Shaping a nanobody against a DUF6876 family protein

The target is a DUF6876 family protein from Chryseobacterium, possibly a single domain of it.

Target sequence: MMVRKALKNSANDLYDFYQYPEELHSYRGLISITLGIHDLITEENCSWILDVILENQQTLSDHNIQIWELYRIGQDTFNLTGSTDNGEVIFTCENQKFKSFWDYLQIIKKGYLLCLPVERNIY

Starting nanobody (VHH): EVQLVESGGGLVQAGESLRLSCAASGSLDDVALMGWYRQPPGKQREGVAAIGRGDRLRYAESVKGRFAISKANAKNTVYLQMNSLRPEDTAVYYCKVIKRDGAYWGQGTQVTVSS

This is the structural model for those sequences.
């Protein structure tokens, strides 16, 4: 049973300056990522989240929109979930060791693109 | 629990400058982001300039080279120097600070730029 801690700050509030379409980046030749995602994974040292997303697409790829959420459950411990746009949880990865300032992060997968919520309607 | 109060807005002519200030009721030493956002008439609020962790600066493309964000930690104050103002810079300008316990916003200050 997963229990979400009350979430006080979000990485998405730190990365909300991405209001214009920019040139997309390739992540490991496997998926396109936005400038916002590129800056996030570089500055927050959280590229491992993208790796988890990619490693699990063999069973999840028929969900064109996926909402990936990382949320704090303890001091240096997070859970990661993937959900459909309707909110149905389709993936869970528990007890991930990770140090960060923030308590929450959402990344959106739209087909072959990873983007931040602020970028969802730009691409 | 930080209260933010913006000041320095007003009516100016195009080409002129303004300096906005954001005074915080508590320390700014421990923040992840301090920044300025604006809401032009009839439009969504948009980011203008921010200081992130490691004093990394971000600017909206429309203000690069004209606006400069800075801080004075001893005064718990964030500044926005706005040079070469244009009518499209007309907006309510808001200060935002992100601390461990969440995001804080000021009440806003009006900037109006006439031609």
């Amino acid at each position: 049973m997963m229990v979400r801690k009350a979430l006080k700050n979000s990485a998405n509030d730190l990365y909300d300056f991405y209001q214009y379409p920019e040139e997309l980046h390739s992540y490991r030749g496997l998926i396109s990522i936005t400038l916002g995602i590129h800056d996030l994974i570089t500055e927050e040292n959280c590229s491992w989240i993208l790796d988890v997303i990619l490693e699990n697409q063999q069973t999840l790829s028929d969900h064109n929109i996926q909402i990936w959420e990382l949320y704090r459950i303890g001091q240096d411990t997070f859970n990661l979930t993937g959900s459909t746009d309707n909110g149905e949880v389709i993936f869970t990865c528990e007890n991930q060791k990770f140090k960060s300032f923030w308590d929450y992060l959402q990344i959106i997968k739209k087909g072959y693109l990873l983007c931040l919520p602020v970028e969802r309607n730009i691409y | 629990e930080v209260q933010l109060v913006e000041s320095g807005g007003g009516l100016v002519q195009a080409g002129e400058s303004l300096r906005l200030s954001c005074a915080a009721s508590g320390s700014l030493d421990d923040v992840a982001l301090m920044g300025w956002y604006r809401q032009p008439p009839g439009k969504q609020r948009e980011g203008v300039a921010a200081i992130g962790r490691g004093d990394r600066l971000r600017y909206a493309e429309s203000v690069k080279g004209r606006f400069a964000i800075s801080k004075a930690n001893a005064k718990n104050t964030v500044y926005l120097q706005m040079n070469s103002l244009r009518p499209e810079d007309t907006a309510v300008y808001y200060c935002k600070v992100i601390k461990r316990d969440g995001a804080y916003w000021g009440q806003g200050t009006q900037v109006t730029v006439s031609s």

Numbering runs sequentially along each chain, with no antibody scheme. The target's site combines helical residues (Asp13, Leu14, Glu43) with loop residues (Lys8, Asn9, Tyr15, Asp16, Phe17, Phe101), offering both acidic and hydrophobic surface. All structures and binding effects here are calculated, and only experiments could confirm them. Each trial mutates the reference, the best binder so far.

1. Q: What does Gly102Asp do in CDR3? A: It is predicted to bind far worse. Gly102 only grazes the target's Lys8, and with aspartate no reliable pose emerges. A lysine neighbour might seem to invite an acid, but the loop may need glycine's small size or backbone freedom.

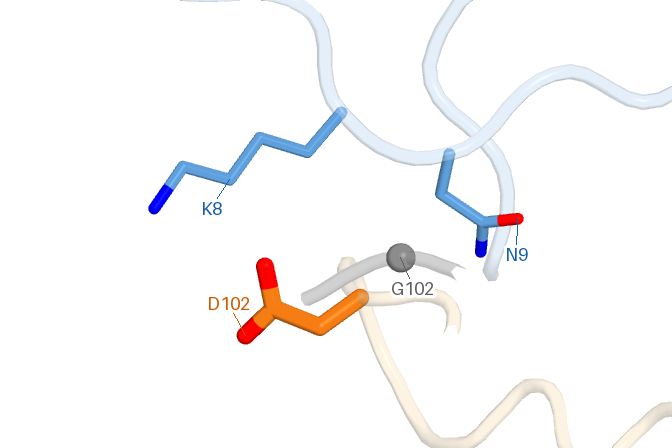
Gly102Asp near the target's Lys8 and Asn9, with the old side chain gray, the new one orange and target residues blue. Only one of the repeated predictions is pictured each time, with dashes for its possible hydrogen bonds; some don't hold up in repeat predictions, and the text doesn't count them.

2. Q: What about Ala32Trp in CDR1 with Tyr59Phe in CDR2? A: The pair is predicted to bind worse. Tryptophan keeps alanine's contact with the target's Phe101 and adds Leu14, while binder Phe59 just brushes the target's Phe17. The binder's Arg100 loses its contact with Phe101, possibly through crowding, though neither mutation is tested alone.

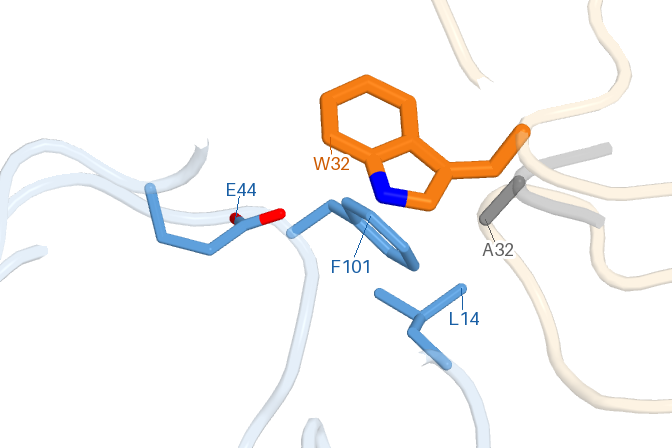
Ala32Trp with the target's Leu14, Glu44 and Phe101.

3. Q: How does Arg100Tyr fare in CDR3? A: Predicted binding is worse. Like arginine, tyrosine lies against the target's Phe101 and hydrogen-bonds through its backbone to Asn9. Binder Lys99 even gains a backbone bond to Asn9, so the contacts do not explain the decline.

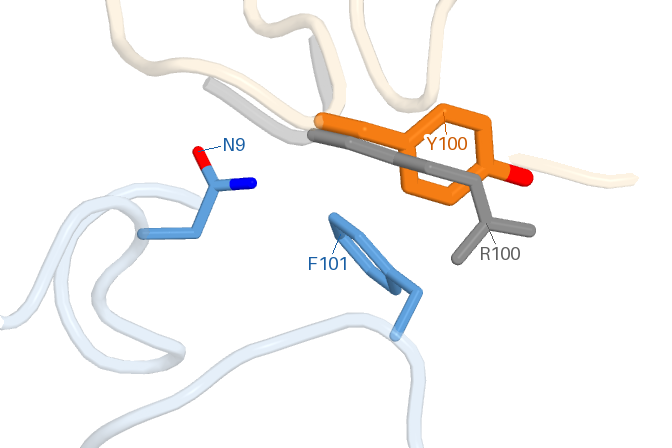
Arg100Tyr with the target's Asn9 and Phe101.

4. Q: Suppose we combine Arg58Lys in CDR2 with Lys99Leu in CDR3? A: The variant is predicted to bind about as well. Lysine retains arginine's salt bridge to the target's Glu43 and contact with Phe17, trading Tyr15 for a hydrogen bond to Leu14's backbone. Position 99 stays marginal. Positive charge at 58 seems sufficient here, and the reference stands.

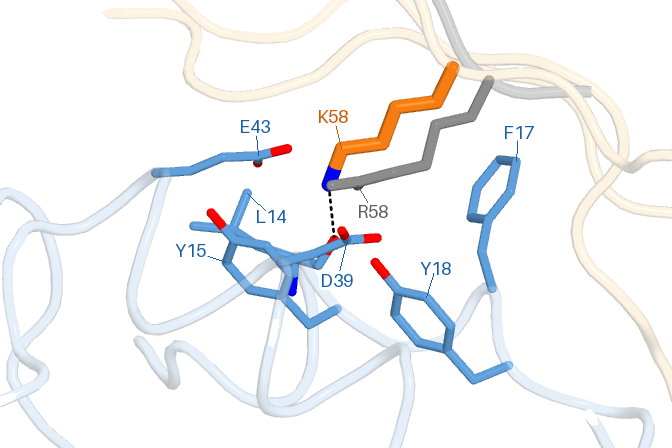
Arg58Lys with the target's Leu14, Tyr15, Phe17, Tyr18, Asp39 and Glu43.

5. Q: What happens with Ala32Gly? A: It is predicted to bind better and becomes the reference. Alanine rests against the target's Phe101, whereas glycine only skims it and Leu14. The binder's Arg53 now settles onto Phe101, suggesting that removing a methyl group makes room for a neighbour.

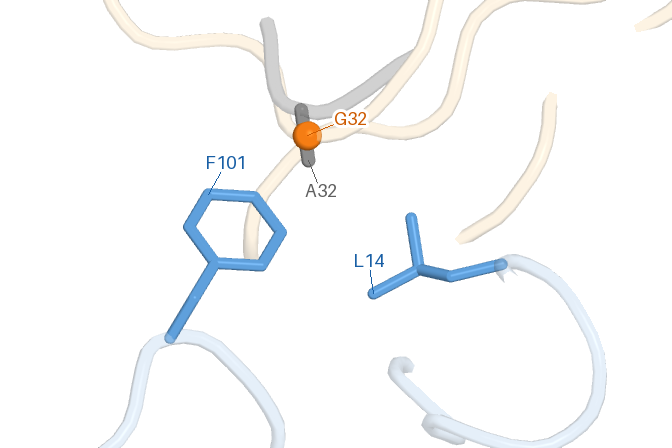
Ala32Gly with the target's Leu14 and Phe101.

6. Q: And Gly102Leu? A: The prediction is for far worse binding. In this reference, Gly102 forms a backbone-to-backbone hydrogen bond with the target's Lys8; with leucine, the binder cannot be placed with confidence. Acidic and hydrophobic replacements fare alike, which points to a need for glycine itself.

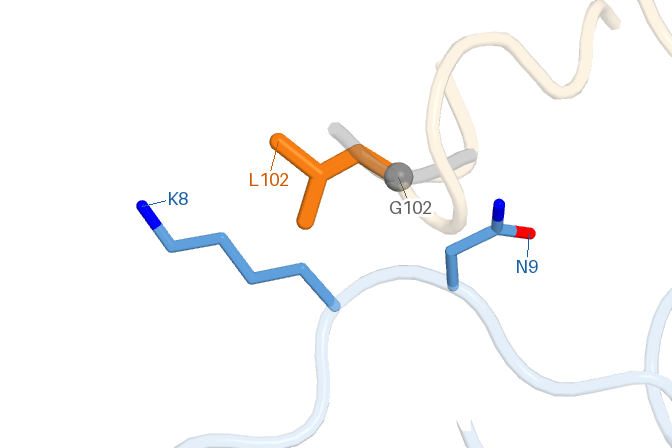
Gly102Leu laid onto the earlier design's pose, with the target's Lys8 and Asn9.

7. Q: What follows from Asp30Asn in CDR1 and Ile98Leu in CDR3? A: Together they are predicted to bind worse. Position 30 remains at the fringe of the target's Phe101. Leucine keeps isoleucine's contacts with the target's Asp13 and Leu14 and adds Phe101. Altered branching or the lost charge could matter, but the contacts reveal no cause.

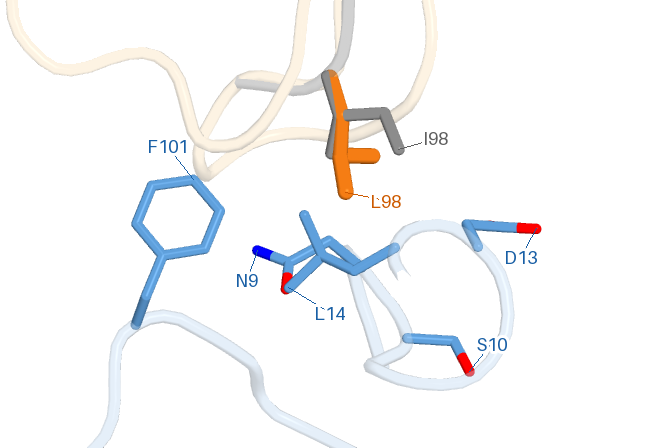
Ile98Leu with the target's Asn9, Ser10, Asp13, Leu14 and Phe101.

8. Q: What does Gly52His do in CDR2? A: This design is predicted to bind better, and it is the new reference. Glycine has no stable contact, while histidine lightly meets the target's Leu14 and Tyr15. Binder Arg58 gains a salt bridge to the target's Asp39 and binder Arg56 recovers its pairing with Glu43, although Arg53 releases Glu44. Histidine may help by positioning the loop's arginines.

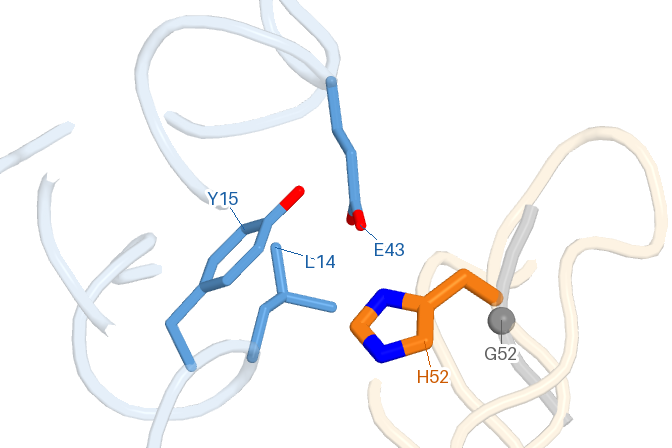
Gly52His with the target's Leu14, Tyr15 and Glu43.

9. Q: How about Lys99Met? A: Predicted binding is essentially unchanged, so the reference stays. Either side chain only grazes the target's Asn9 and Phe101, although binder Arg100 now approaches the like-charged target Arg72. As with leucine earlier, the charge at 99 appears dispensable.

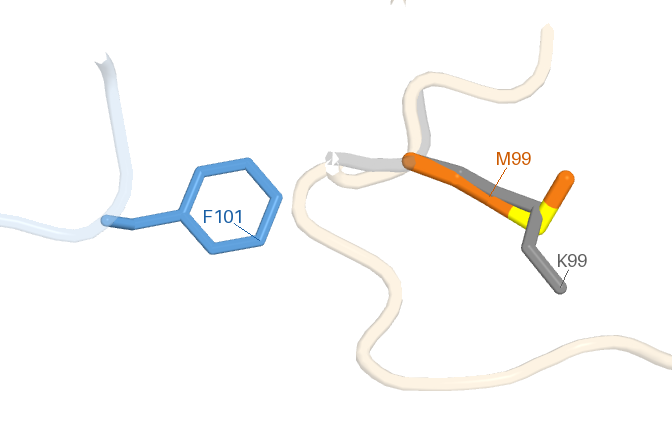
Lys99Met with the target's Phe101.

10. Q: What if Arg58Leu accompanies Arg100Lys? A: The combination is predicted to bind far worse. Leu58 still contacts the target's Phe17 but gives up arginine's hydrogen bond to Tyr18 and salt bridges to Asp39 and Glu43. Lys100 stays against the target's Phe101 without bonding to its backbone, and framework Arg45 loses the target's Gln19. Removing charge beside the acids is a plausible cause, though it is not isolated.

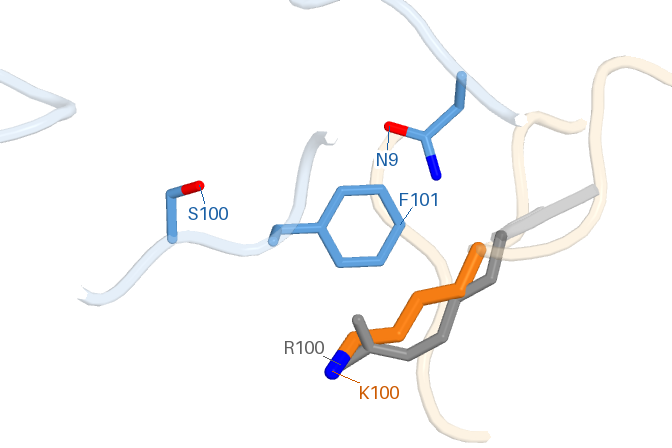
Arg100Lys with the target's Asn9, Ser100 and Phe101.

11. Q: Where do Arg53Lys in CDR2 and Asp101Phe in CDR3 lead? A: Far worse binding is predicted. Position 53 leaves the target's Phe101 for a salt bridge with Glu44, and the binder's new phenylalanine loses aspartate's slight touch on the target's Lys8. Binder Arg100 also leaves the target's Phe101, while framework Arg45 and Glu46 lose hydrogen bonds to the target's Gln19 and Tyr20. Either mutation might drive this broad loosening.

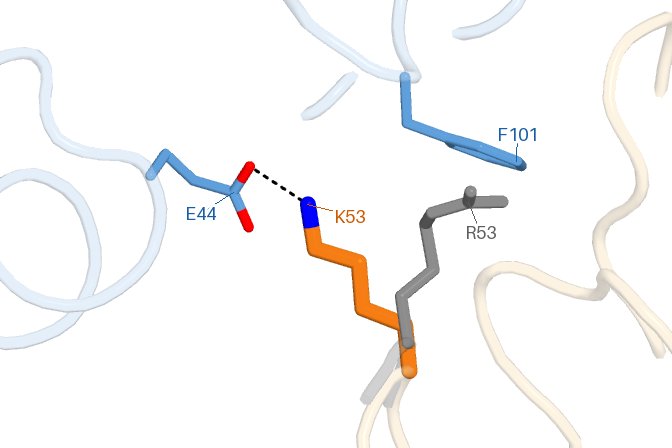
Arg53Lys with the target's Glu44 and Phe101.

12. Q: What is the effect of Leu33Met in CDR1? A: It is predicted to bind much the same and is not carried forward. Leucine sits against the target's Leu14, whereas methionine only brushes Leu14 and Asp13. Binder His52 closes onto Leu14, perhaps compensating.

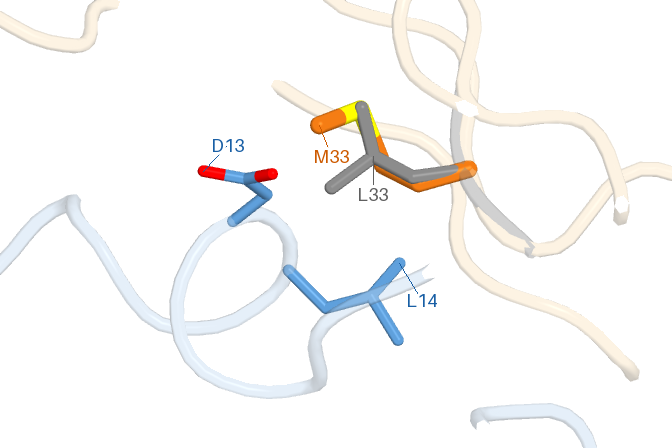
Leu33Met with the target's Asp13 and Leu14.

13. Q: And Arg56Gln in CDR2? A: The variant is predicted to bind worse. Glutamine still lies against the target's Glu43, but a neutral hydrogen bond replaces the salt bridge. Binder His52 gains contact with the target's Leu14, evidently without making up the difference. This acidic patch seems to reward a full positive charge.

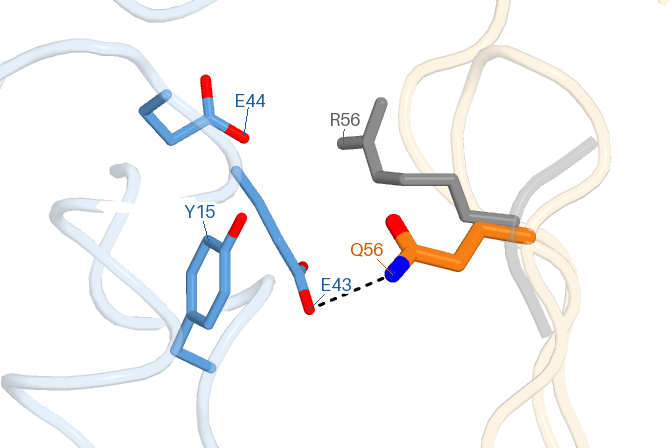
Arg56Gln with the target's Tyr15, Glu43 and Glu44.

14. Q: What do Ile98Val and Ala103Val do in CDR3? A: They are predicted to bind better, and both enter the reference. Val98 keeps the target's Leu14 and exchanges Asp13 for Asn9. Val103 reaches Asn9 and Asp13, where alanine has no lasting contact. Binder His52 meets Leu14 and binder Lys99 bonds through its backbone to Asn9, though Arg100 loses its bond to the target's Phe101 backbone. The valines may fit as a pair, one shrinking as the other grows.

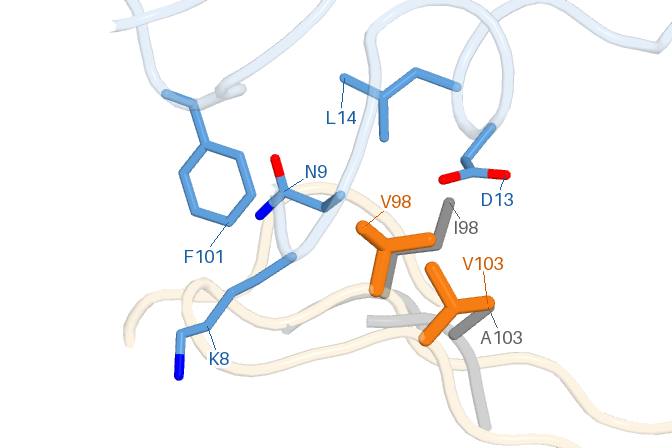
Ile98Val and Ala103Val with the target's Lys8, Asn9, Asp13, Leu14 and Phe101.

15. Q: How does Gly32Tyr fare? A: It is predicted to bind far worse. Tyrosine presses against the target's Phe101, which glycine only skims, but binder Arg100 loses that ring and binder Val98 and Lys99 lose the target's Asn9. As with tryptophan, bulk here appears to displace CDR3.

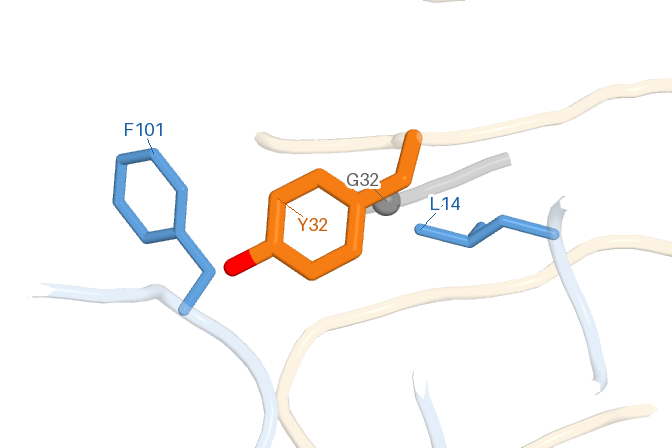
Gly32Tyr with the target's Leu14 and Phe101.

16. Q: What comes of His52Gly with Val103Ala? A: These reversions are predicted to bind worse. Position 52 loses the target's Leu14, and position 103 retreats from Asn9 and Asp13 to faint contact with Lys8 and Asp13. Binder Arg56 and Arg58 lose salt bridges to the target's Glu43 and Asp39 respectively, while Arg53 regains Glu44. This mirrors trial 8 and supports an organizing role for histidine, although alanine's share is unknown.

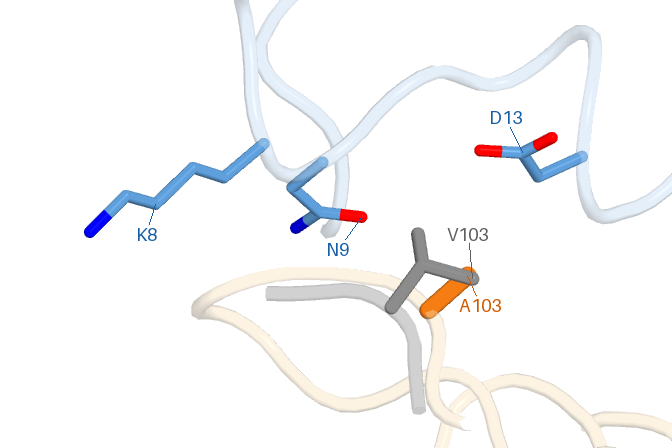
Val103Ala with the target's Lys8, Asn9 and Asp13.

17. Q: What about Arg58Lys with Val98Ile? A: Predicted binding is worse. Lysine keeps the target's Phe17, Tyr18 and Glu43 but misses Asp39, while isoleucine adds Asp13 to valine's contacts. In trial 4, where lysine is tolerated, the reference has no Asp39 bridge to lose. Arginine's broad charged group may matter more now, or isoleucine may crowd binder Val103.

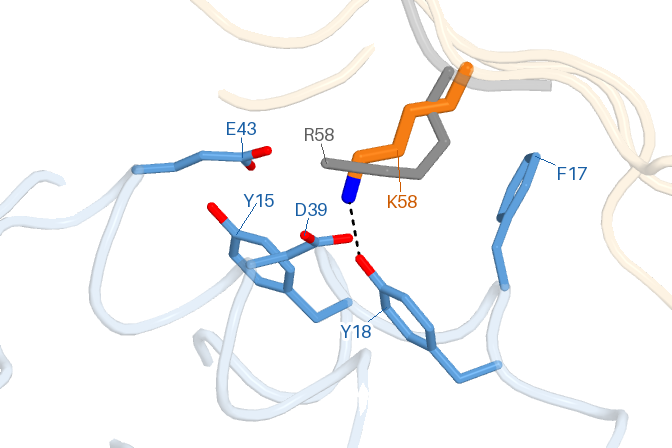
Arg58Lys with the target's Tyr15, Phe17, Tyr18, Asp39 and Glu43.

18. Q: Suppose Gly32Asp joins Arg100Ser? A: This pair is predicted to bind worse. Unlike glycine, Asp32 hydrogen-bonds to the target's Asn9 and nestles against Leu14. The binder's short Ser100 gives up arginine's contact with the target's Phe101 and backbone bond to Asn9, and binder Val98 and Lys99 also lose Asn9. The gain in CDR1 seems not to repay the losses in CDR3.

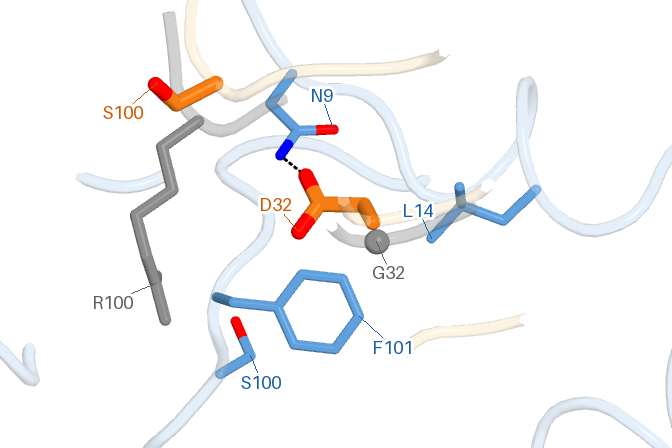
Arg100Ser and Gly32Asp with the target's Asn9, Leu14, Ser100 and Phe101.

19. Q: What do Tyr59Phe and Asp101Gly do? A: The design is predicted to bind worse. Before and after, these positions only graze the target's Phe17 and Lys8 respectively. Yet binder Val98 shifts from the target's Asn9 to Asp13, and binder Arg100 loses its backbone bond to Asn9 and nears the target's positive Arg72. Binder Asp101 may help shape CDR3, but Tyr59Phe could also contribute.

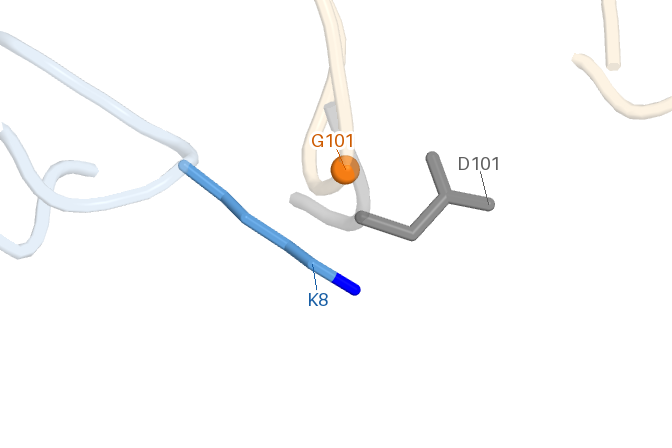
Asp101Gly with the target's Lys8.

The best design overall comes from trial 14. It carries Ala32Gly, Gly52His, Ile98Val and Ala103Val, has a confidently modelled interface, and is predicted to bind far better than the start.

Final sequence: EVQLVESGGGLVQAGESLRLSCAASGSLDDVGLMGWYRQPPGKQREGVAAIHRGDRLRYAESVKGRFAISKANAKNTVYLQMNSLRPEDTAVYYCKVVKRDGVYWGQGTQVTVSS

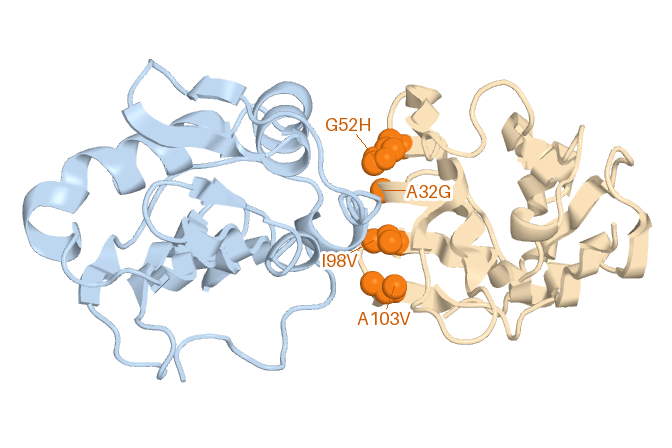
The final complex, with the target pale blue, the binder pale orange and side chains that differ from the start as orange spheres.

Against this target, the predictions favor positive charge facing its Asp39 and Glu43, supplied by binder Arg56 and Arg58 and apparently helped by His52. They favor covering the target's Leu14 with binder Leu33, His52 and Val98, and its Phe101 with the long side chains of Arg53 and Arg100. Along the target's Asn9 and Asp13, compact valines at 98 and 103 do well together, while the CDR3 backbone supplies hydrogen bonds to Asn9.

The modelled interface also rests on residues never varied here. Binder Tyr37 and Lys96 engage the target's Asp16, Tyr37 and Ala50 meet its Phe17, and framework Arg45 and Glu46 bond to its Gln19 and Tyr20.

The predictions favor glycine at binder positions 32 and 102 and leave some freedom at 33 and 99. They argue against large rings at 32, neutral replacements at 56 and probably 58, and any added contact that pulls CDR3 away from the target's Asn9 and Phe101.